# Designing a minibinder against a putative Corynebacterium acyltransferase

The target is a putative acyltransferase from Corynebacterium, or possibly one domain of it. Its binding site combines a helix and the loop after it with neighbouring strands and the loops and short helical stretch beside them.

Target sequence: MKAPDVHLTGRALLNMVPQQVHALYKLRVDVFVNEQRAPFAEIDDIDAHPNTHHLLAYVHPGSGPDYPWGTADPGSPMRLVGTARVFGPAEAQHIGRVCVHPDMRGYGVARKLMDEALEVCRGRAVALDPTTQKAIVKLDAQTYLTDFYQSYGFETVGEEFEVEGVPHVEMHLQLQ

The starting design is a helical minibinder of 79 residues: SLSEEDKKEIIKILEEVLSRLSDEEVEEKALARKSIEMVKNGDSPKDIFEVARELYLKLDSDNQYVAYRVLILLAKAMQ

The predicted pose of the binder on its target:
Amino acid sequence: MKAPDVHLTGRALLNMVPQQVHALYKLRVDVFVNEQRAPFAEIDDIDAHPNTHHLLAYVHPGSGPDYPWGTADPGSPMRLVGTARVFGPAEAQHIGRVCVHPDMRGYGVARKLMDEALEVCRGRAVALDPTTQKAIVKLDAQTYLTDFYQSYGFETVGEEFEVEGVPHVEMHLQLQ
Amino acid sequence: SLSEEDKKEIIKILEEVLSRLSDEEVEEKALARKSIEMVKNGDSPKDIFEVARELYLKLDSDNQYVAYRVLILLAKAMQ
Repeated sequence: MKAPDVHLTGRALLNMVPQQVHALYKLRVDVFVNEQRAPFAEIDDIDAHPNTHHLLAYVHPGSGPDYPWGTADPGSPMRLVGTARVFGPAEAQHIGRVCVHPDMRGYGVARKLMDEALEVCRGRAVALDPTTQKAIVKLDAQTYLTDFYQSYGFETVGEEFEVEGVPHVEMHLQLQ
Repeated sequence: SLSEEDKKEIIKILEEVLSRLSDEEVEEKALARKSIEMVKNGDSPKDIFEVARELYLKLDSDNQYVAYRVLILLAKAMQ
């Protein structure tokens, strides 16, 4: 089975139509709440901030019952299968809510999302200072994912902590 | 200086930005056109960067997402 082409776009929540907002939150609820049973407040006010960029990974759905990426979203020829968000001030931005639908895992979607998220962070930082020597990207990683983020050059900062009983660690990447 | 590949990429991105701008975004259109002209004329990456940065900072967040690579490519060429 050939992996589908993955199309990335970015939008502030304000600029999404209702069907896009629906698809975003359905994906996040299906993964974080229904699959992982994460006990966190999944939807927060950061999502609605005008400077928060939501990265959206889409595929054209396959035909027939055996395609793992399913059917299109309501009102769209494409299916949303992954997302991440970028927020915060340009010199100290955060990446969070990295999420891939189970049917699209193993096809590099999370890597594409992270690559694009880091490039967005770099662009925002370069607009302030073209050297980016002091720009930092931050995230709070569940501890089982630290190796994934370390592969991008993130390093752990400080001690592990718990959010609703789930272990996390803060990680930083200094942009070049 | 900018490679020919980077010049083509920057122009492609700036033309997309132009296509997305409304009639009311007059200053943004002017800055995008000026940036394209400067790239075509072979102006220094530093001079192009200053105009492209002014454009970027005036764009809404969705159009900033289209444009951000222009700044990255120019900043790299300035080093």

All structures and binding outcomes here are computed, not measured. Each round makes one substitution in the parent, the best design so far, and the variant replaces that parent only if its predicted binding is better.

## The binder's fourth helix

Round 1 changes the binder's Tyr65 to Glu, and predicted affinity drops sharply relative to the parent. The tyrosine, in helix 4, lies against the target's Thr9, Gly10, Leu55, Glu116 and Val120 and hydrogen-bonds to Glu116. The variant cannot be placed reliably on the target, so its contacts are unknown, but an acid is plausibly a poor replacement for a ring beside another acid.

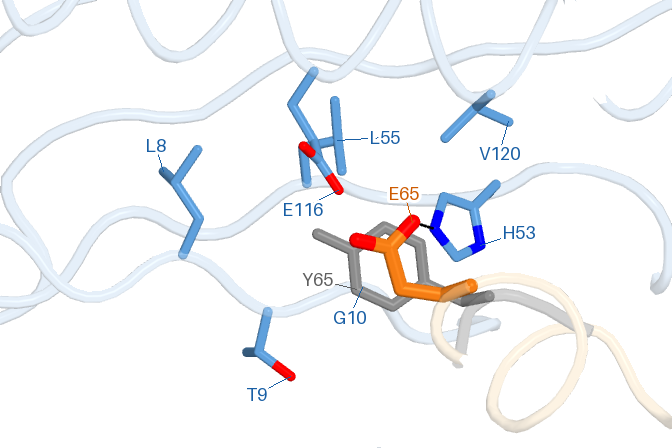
Tyr65 to Glu near the target's Thr9, Leu55, Glu116 and Val120, with the old side chain gray, the new one orange and target residues blue. Only one of the repeated predictions is pictured each time, with dashes for its possible hydrogen bonds; the description keeps to bonds found in a majority of the models.

In round 2, with Tyr65 to Trp, the binder's predicted affinity falls steeply. Tryptophan covers the same target residues but loses the hydrogen bond to Glu116. An aromatic ring alone is apparently not enough: the hydroxyl, the ring's exact shape, or both seem to matter.

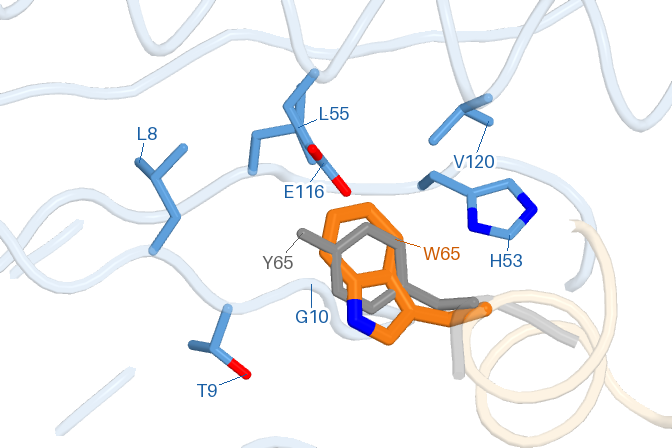
Tyr65 to Trp, shown with the target's Thr9, Gly10, Leu55, Glu116 and Val120.

In round 3, Asp62 to His makes the modelled interaction weaker than the parent's. Near the start of helix 4, the aspartate forms a salt bridge with the target's Arg11 and hydrogen-bonds to Asn15 and the Ala12 backbone. Histidine hydrogen-bonds to the target's Thr9 and Arg11 instead, while the binder's Ser61 picks up contacts with Arg11 and Ala12. These probably cannot replace the charge pair and its surrounding bonds.

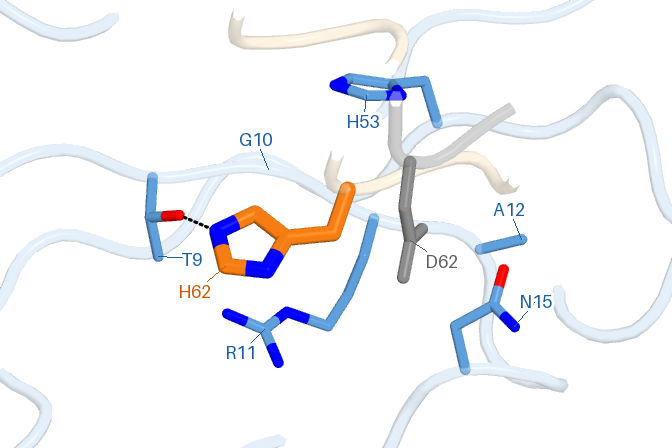
Asp62 to His, shown with the target's Thr9, Arg11, Ala12 and Asn15.

Round 4 tries Ile72 to Val, and the variant is predicted to bind worse than the parent. This helix 4 isoleucine rests on Glu119, Arg122 and Gly123 of the target helix, whereas valine, one carbon smaller, reaches only Arg122. The binder's Phe49 also loses the target's Val126. Reduced packing likely outweighs a new hydrogen bond from the binder's Ser61 to the target's His53.

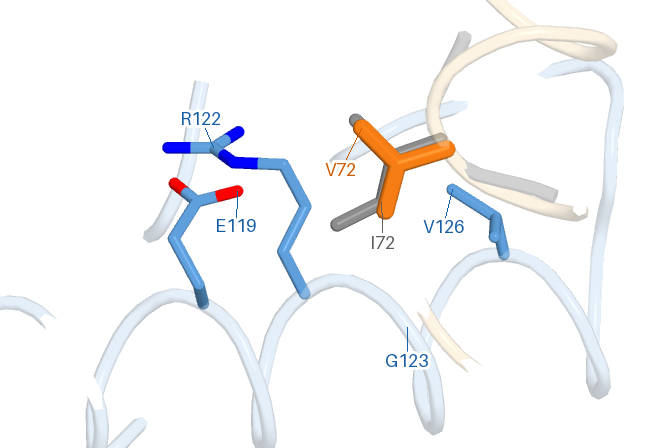
Ile72 to Val, shown with the target's Glu119, Arg122, Gly123 and Val126.

## The third and fourth helices side by side

Round 5 changes Leu57 to Tyr in the binder's helix 3, and predicted affinity increases. Leucine only grazes the target's Ala127. Tyrosine packs against it and hydrogen-bonds to the backbones of Ala127 and Leu128. Carbonyls at the end of a helix often lack partners, which may explain why a longer side chain with a hydroxyl suits this spot. The variant becomes the parent.

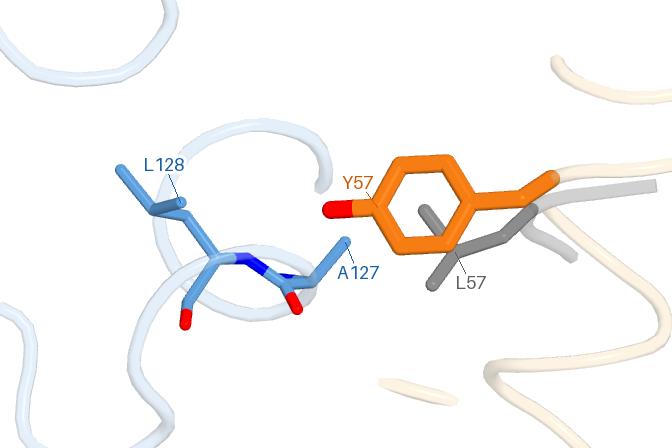
Leu57 to Tyr, shown with the target's Ala127 and Leu128.

In round 6, with Tyr65 to Glu on the new parent, predicted affinity falls a long way. The glutamate touches the target's Gly10 and His53 and hydrogen-bonds to the Gly10 backbone, but gives up the ring's contacts with Thr9, Leu55 and Val120. It also puts negative charge near the target's Glu116, so repulsion probably adds to the lost packing.

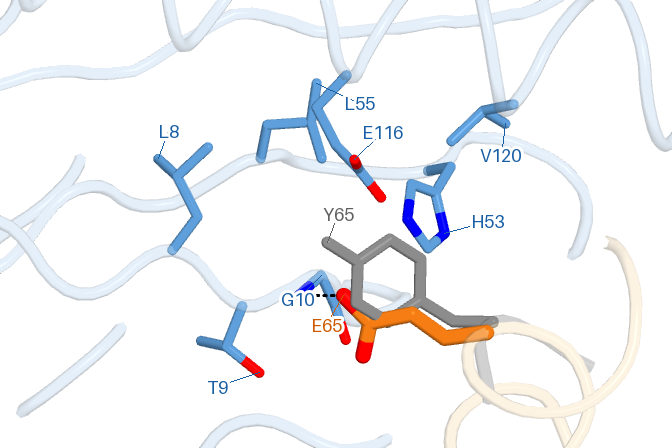
Tyr65 to Glu, shown with the target's Gly10, His53, Leu55 and Glu116.

In round 7, Arg53 to Val weakens the predicted interaction relative to the parent. From helix 3, the arginine hydrogen-bonds to the backbone of the target's Ala127. Valine can only lean against that residue, which again suggests that the end of the target helix favors hydrogen-bond donors.

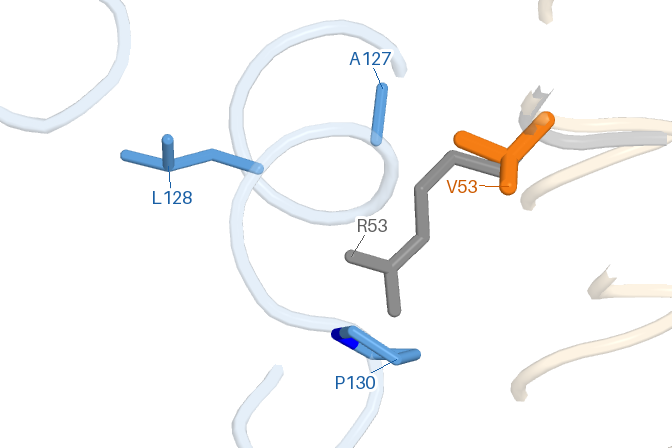
Arg53 to Val, shown with the target's Ala127, Leu128 and Pro130.

The round 8 variant, Leu71 to Ala, is expected to bind far worse than the parent. This helix 4 leucine packs against the target's Ala127, while alanine merely brushes Gly123, Val126 and Ala127. The penalty is large for so little lost contact. The leucine may fill space over these small target residues or support the binder's own fold.

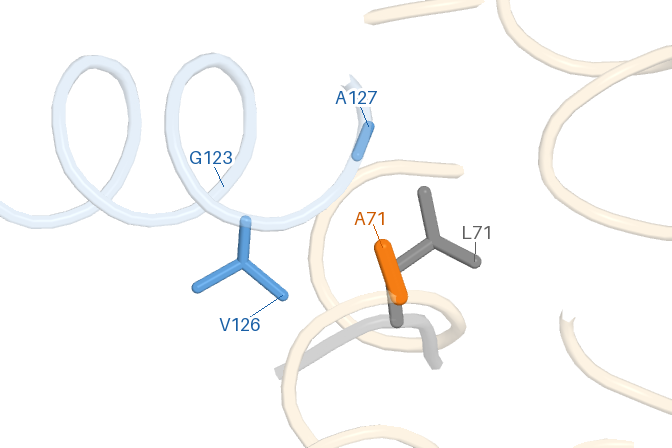
Leu71 to Ala, shown with the target's Gly123, Val126 and Ala127.

## Facing the target's strands and loops

Round 9 changes Ser61 to Val at the start of helix 4, and computed affinity rises above the parent's. Serine makes only glancing contact with the target's Ala12, Asn15, Pro50 and His53. Valine settles against Arg11, Ala12, Asn51 and His53, apparently filling a space that serine leaves open. The binder's Asp60 also gains a hydrogen bond to the target's Asn15, and its Tyr65 reaches the target's Leu8. This variant becomes the parent.

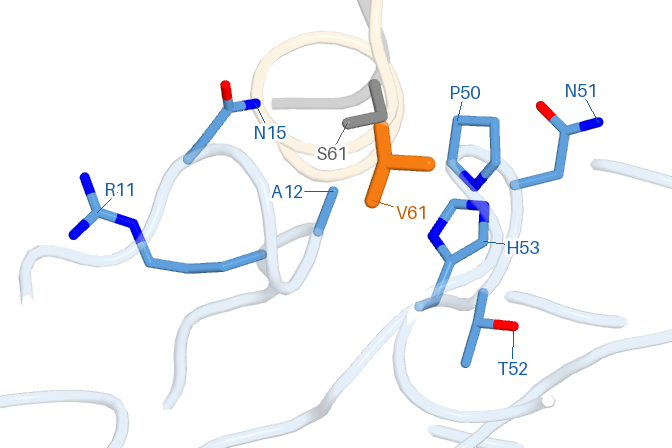
Ser61 to Val, shown with the target's Arg11, Ala12, Asn51 and His53.

In round 10, with Tyr65 to Glu in this background, predicted affinity again falls sharply. The tyrosine's broad contact shrinks to packing on the target's His53, with like charge close to Glu116, and the binder's Val61 loses the target's Arg11. The gains elsewhere evidently do not make the tyrosine dispensable.

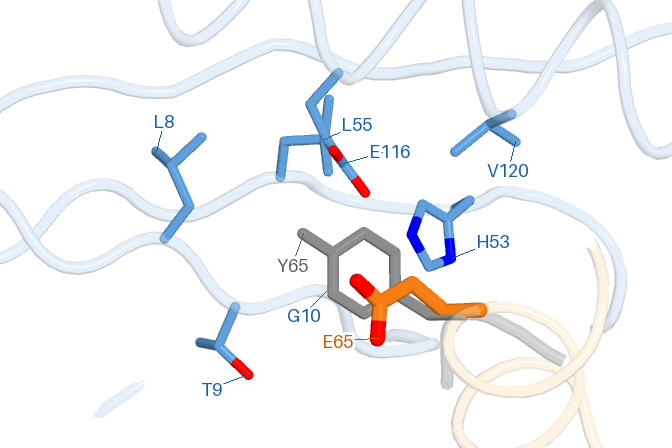
Tyr65 to Glu, shown with the target's Leu8, His53, Leu55 and Glu116.

In round 11, Tyr65 to Asn makes the modelled interaction much weaker. Asparagine packs against and hydrogen-bonds to the target's His53 but keeps none of the tyrosine's contacts, and the binder's Asp60 and Val61 lose contacts too. Because asparagine is neutral, repulsion cannot be the whole story at this position. Taken with the tryptophan result, this suggests a need for both the ring's packing and the bond to the target's Glu116.

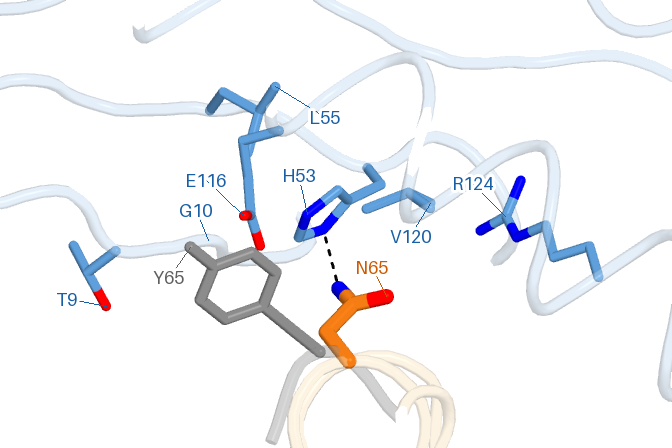
Tyr65 to Asn, shown with the target's His53, Leu55, Glu116 and Val120.

Round 12 tries Val61 to Ile, which is predicted to bind worse than the parent. Isoleucine keeps the target's Ala12, Asn51 and His53 and adds Thr52, but loses Arg11. Elsewhere, the binder's Asp60 loses its bond to the target's Asn15, Arg53 its bond to the target's Leu128 backbone, and Tyr65 its contact with the target's Leu8. The extra carbon may nudge the binder out of position.

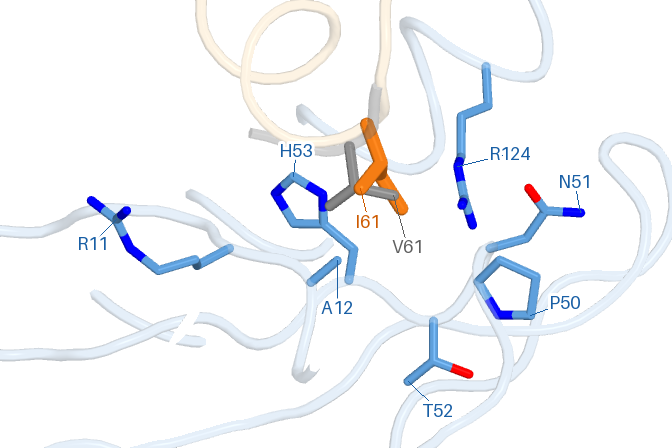
Val61 to Ile, shown with the target's Arg11, Ala12, Asn51, Thr52 and His53.

## The middle of the interface and its flanks

Round 13 changes Tyr68 to Gly in the middle of helix 4, and predicted affinity increases over the parent's. The tyrosine hydrogen-bonds to the target's Glu116 and covers Glu119, Val120 and Gly123, whereas glycine hardly meets even Gly123. These local losses do not explain the gain, and glycine usually destabilizes helices.

Removing the ring may let the binder sit differently. Its Arg69 gains a salt bridge with the target's Glu119, while its Tyr56 and Val61 reach the target's Arg124 and Thr52, respectively, although Arg53 and Tyr65 give up some contacts. The variant becomes the parent.

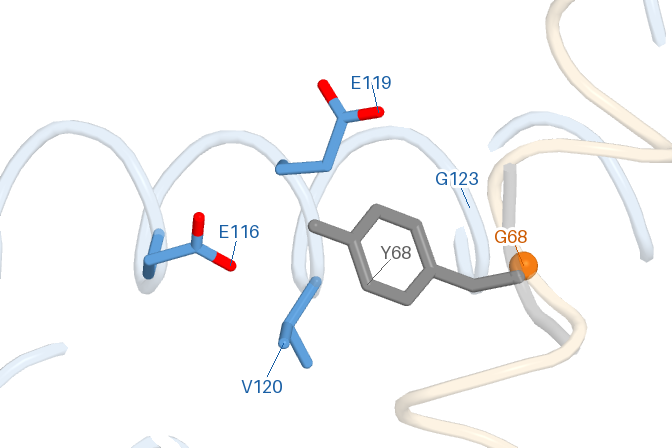
Tyr68 to Gly, shown with the target's Glu116, Glu119, Val120 and Gly123.

In round 14, with Asp60 to Glu in the loop before helix 4, predicted affinity falls. The aspartate hydrogen-bonds to the target's Asn15, which glutamate only skims. The binder's Val61 also loses the target's Arg11, Thr52 and His53. Since the charge is unchanged, side-chain length is the likely cause.

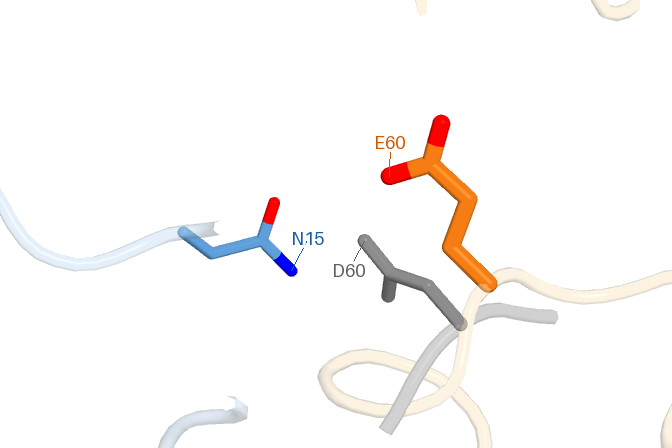
Asp60 to Glu, shown with the target's Asn15.

In round 15, Val61 to Ser weakens the predicted interaction. Valine's packing on the target's Arg11, Ala12 and Asn51 through His53 gives way to faint contact, and the binder's Asp60 again loses its bond to the target's Asn15. Serine appears too small here, just as isoleucine appears too large.

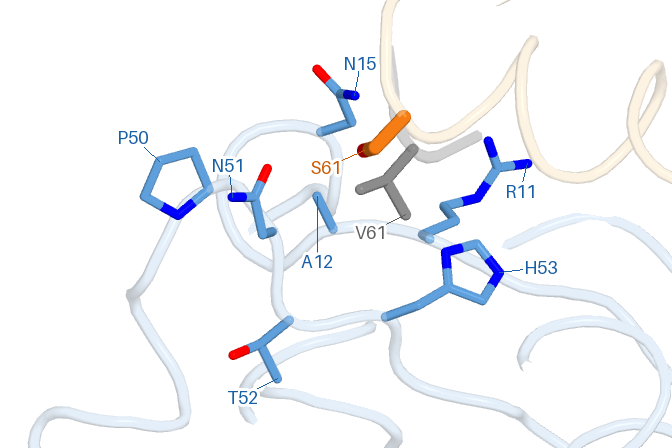
Val61 to Ser, shown with the target's Arg11, Ala12, Asn51, Thr52 and His53.

The round 16 variant, Ala75 to Ile, is computed to bind far worse than the parent. Late in helix 4, the alanine sits against the target's Val126 and Pro130. Isoleucine keeps both and adds Gln133, but contacts shift across the interface, with the binder's distant Val61 losing the target's Arg11 and Asn51. Added bulk at a close approach may tilt the whole helix.

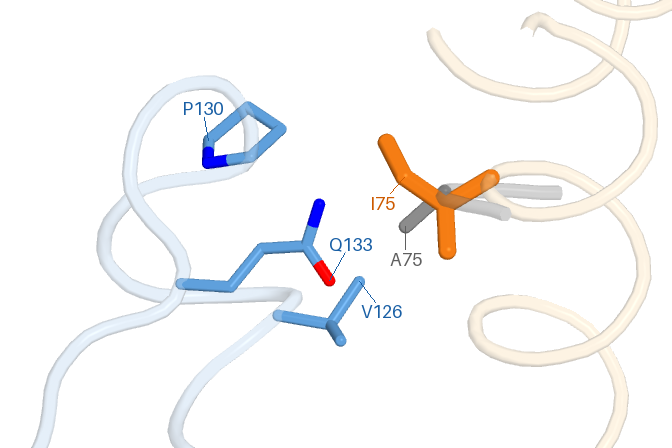
Ala75 to Ile, shown with the target's Val126, Pro130 and Gln133.

Round 17 changes Phe49 to Val in helix 3, and predicted affinity roughly matches the parent's. Phenylalanine contacts the target's Val126 and Pro130, while valine keeps only Pro130. The binder's Leu71 takes up contact with Val126 and its Arg53 gains the target's Leu128 and Pro130, perhaps compensating, although Ala75 loses Pro130. The parent is retained.

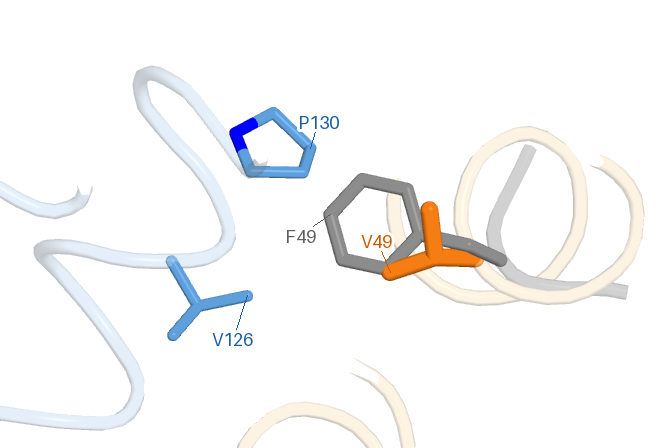
Phe49 to Val, shown with the target's Val126 and Pro130.

## The whole interface

The best design is the round 13 variant, carrying Leu57 to Tyr, Ser61 to Val and Tyr68 to Gly. It is predicted to bind far better than the starting design, and its interface is modelled with confidence.

Final sequence: SLSEEDKKEIIKILEEVLSRLSDEEVEEKALARKSIEMVKNGDSPKDIFEVARELYYKLDVDNQYVAGRVLILLAKAMQ

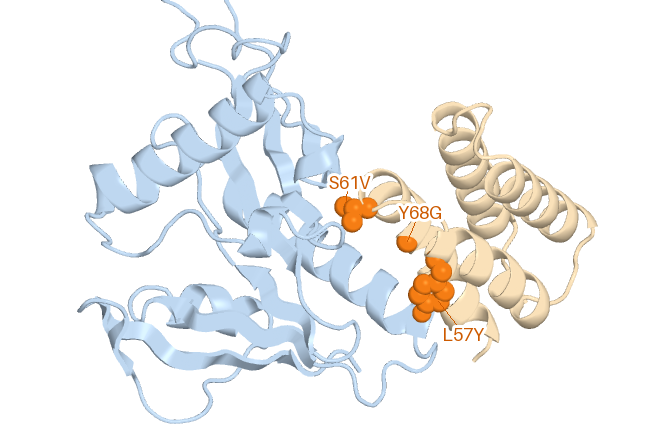
The final complex, with the target pale blue, the binder pale orange and the side chains that differ from the start shown as orange spheres.

The predictions favor an interface carried by the binder's helix 4 and anchored by Tyr65, whose ring lies between the target's strands and helix while its hydroxyl meets Glu116. Nearby, they favor valine at binder position 61 and short acids at 60 and 62, facing the target's Asn15 and Arg11. Along the target helix, they favor substantial aliphatic side chains at binder positions 71 and 72 and small residues at 68 and 75, though glycine is the only replacement tested at 68. From helix 3, they favor long hydrogen-bond donors, Arg53 and Tyr57, reaching the backbone at the target helix's end. Binder position 49 tolerates either phenylalanine or valine.

The changes to avoid, by these predictions, are replacing Tyr65, adding bulk at 75 and trimming Leu71, which cost the most. Smaller penalties come from shortening Ile72, lengthening Asp60, moving away from valine's size at 61, and giving up the polar contacts of Arg53 or Asp62.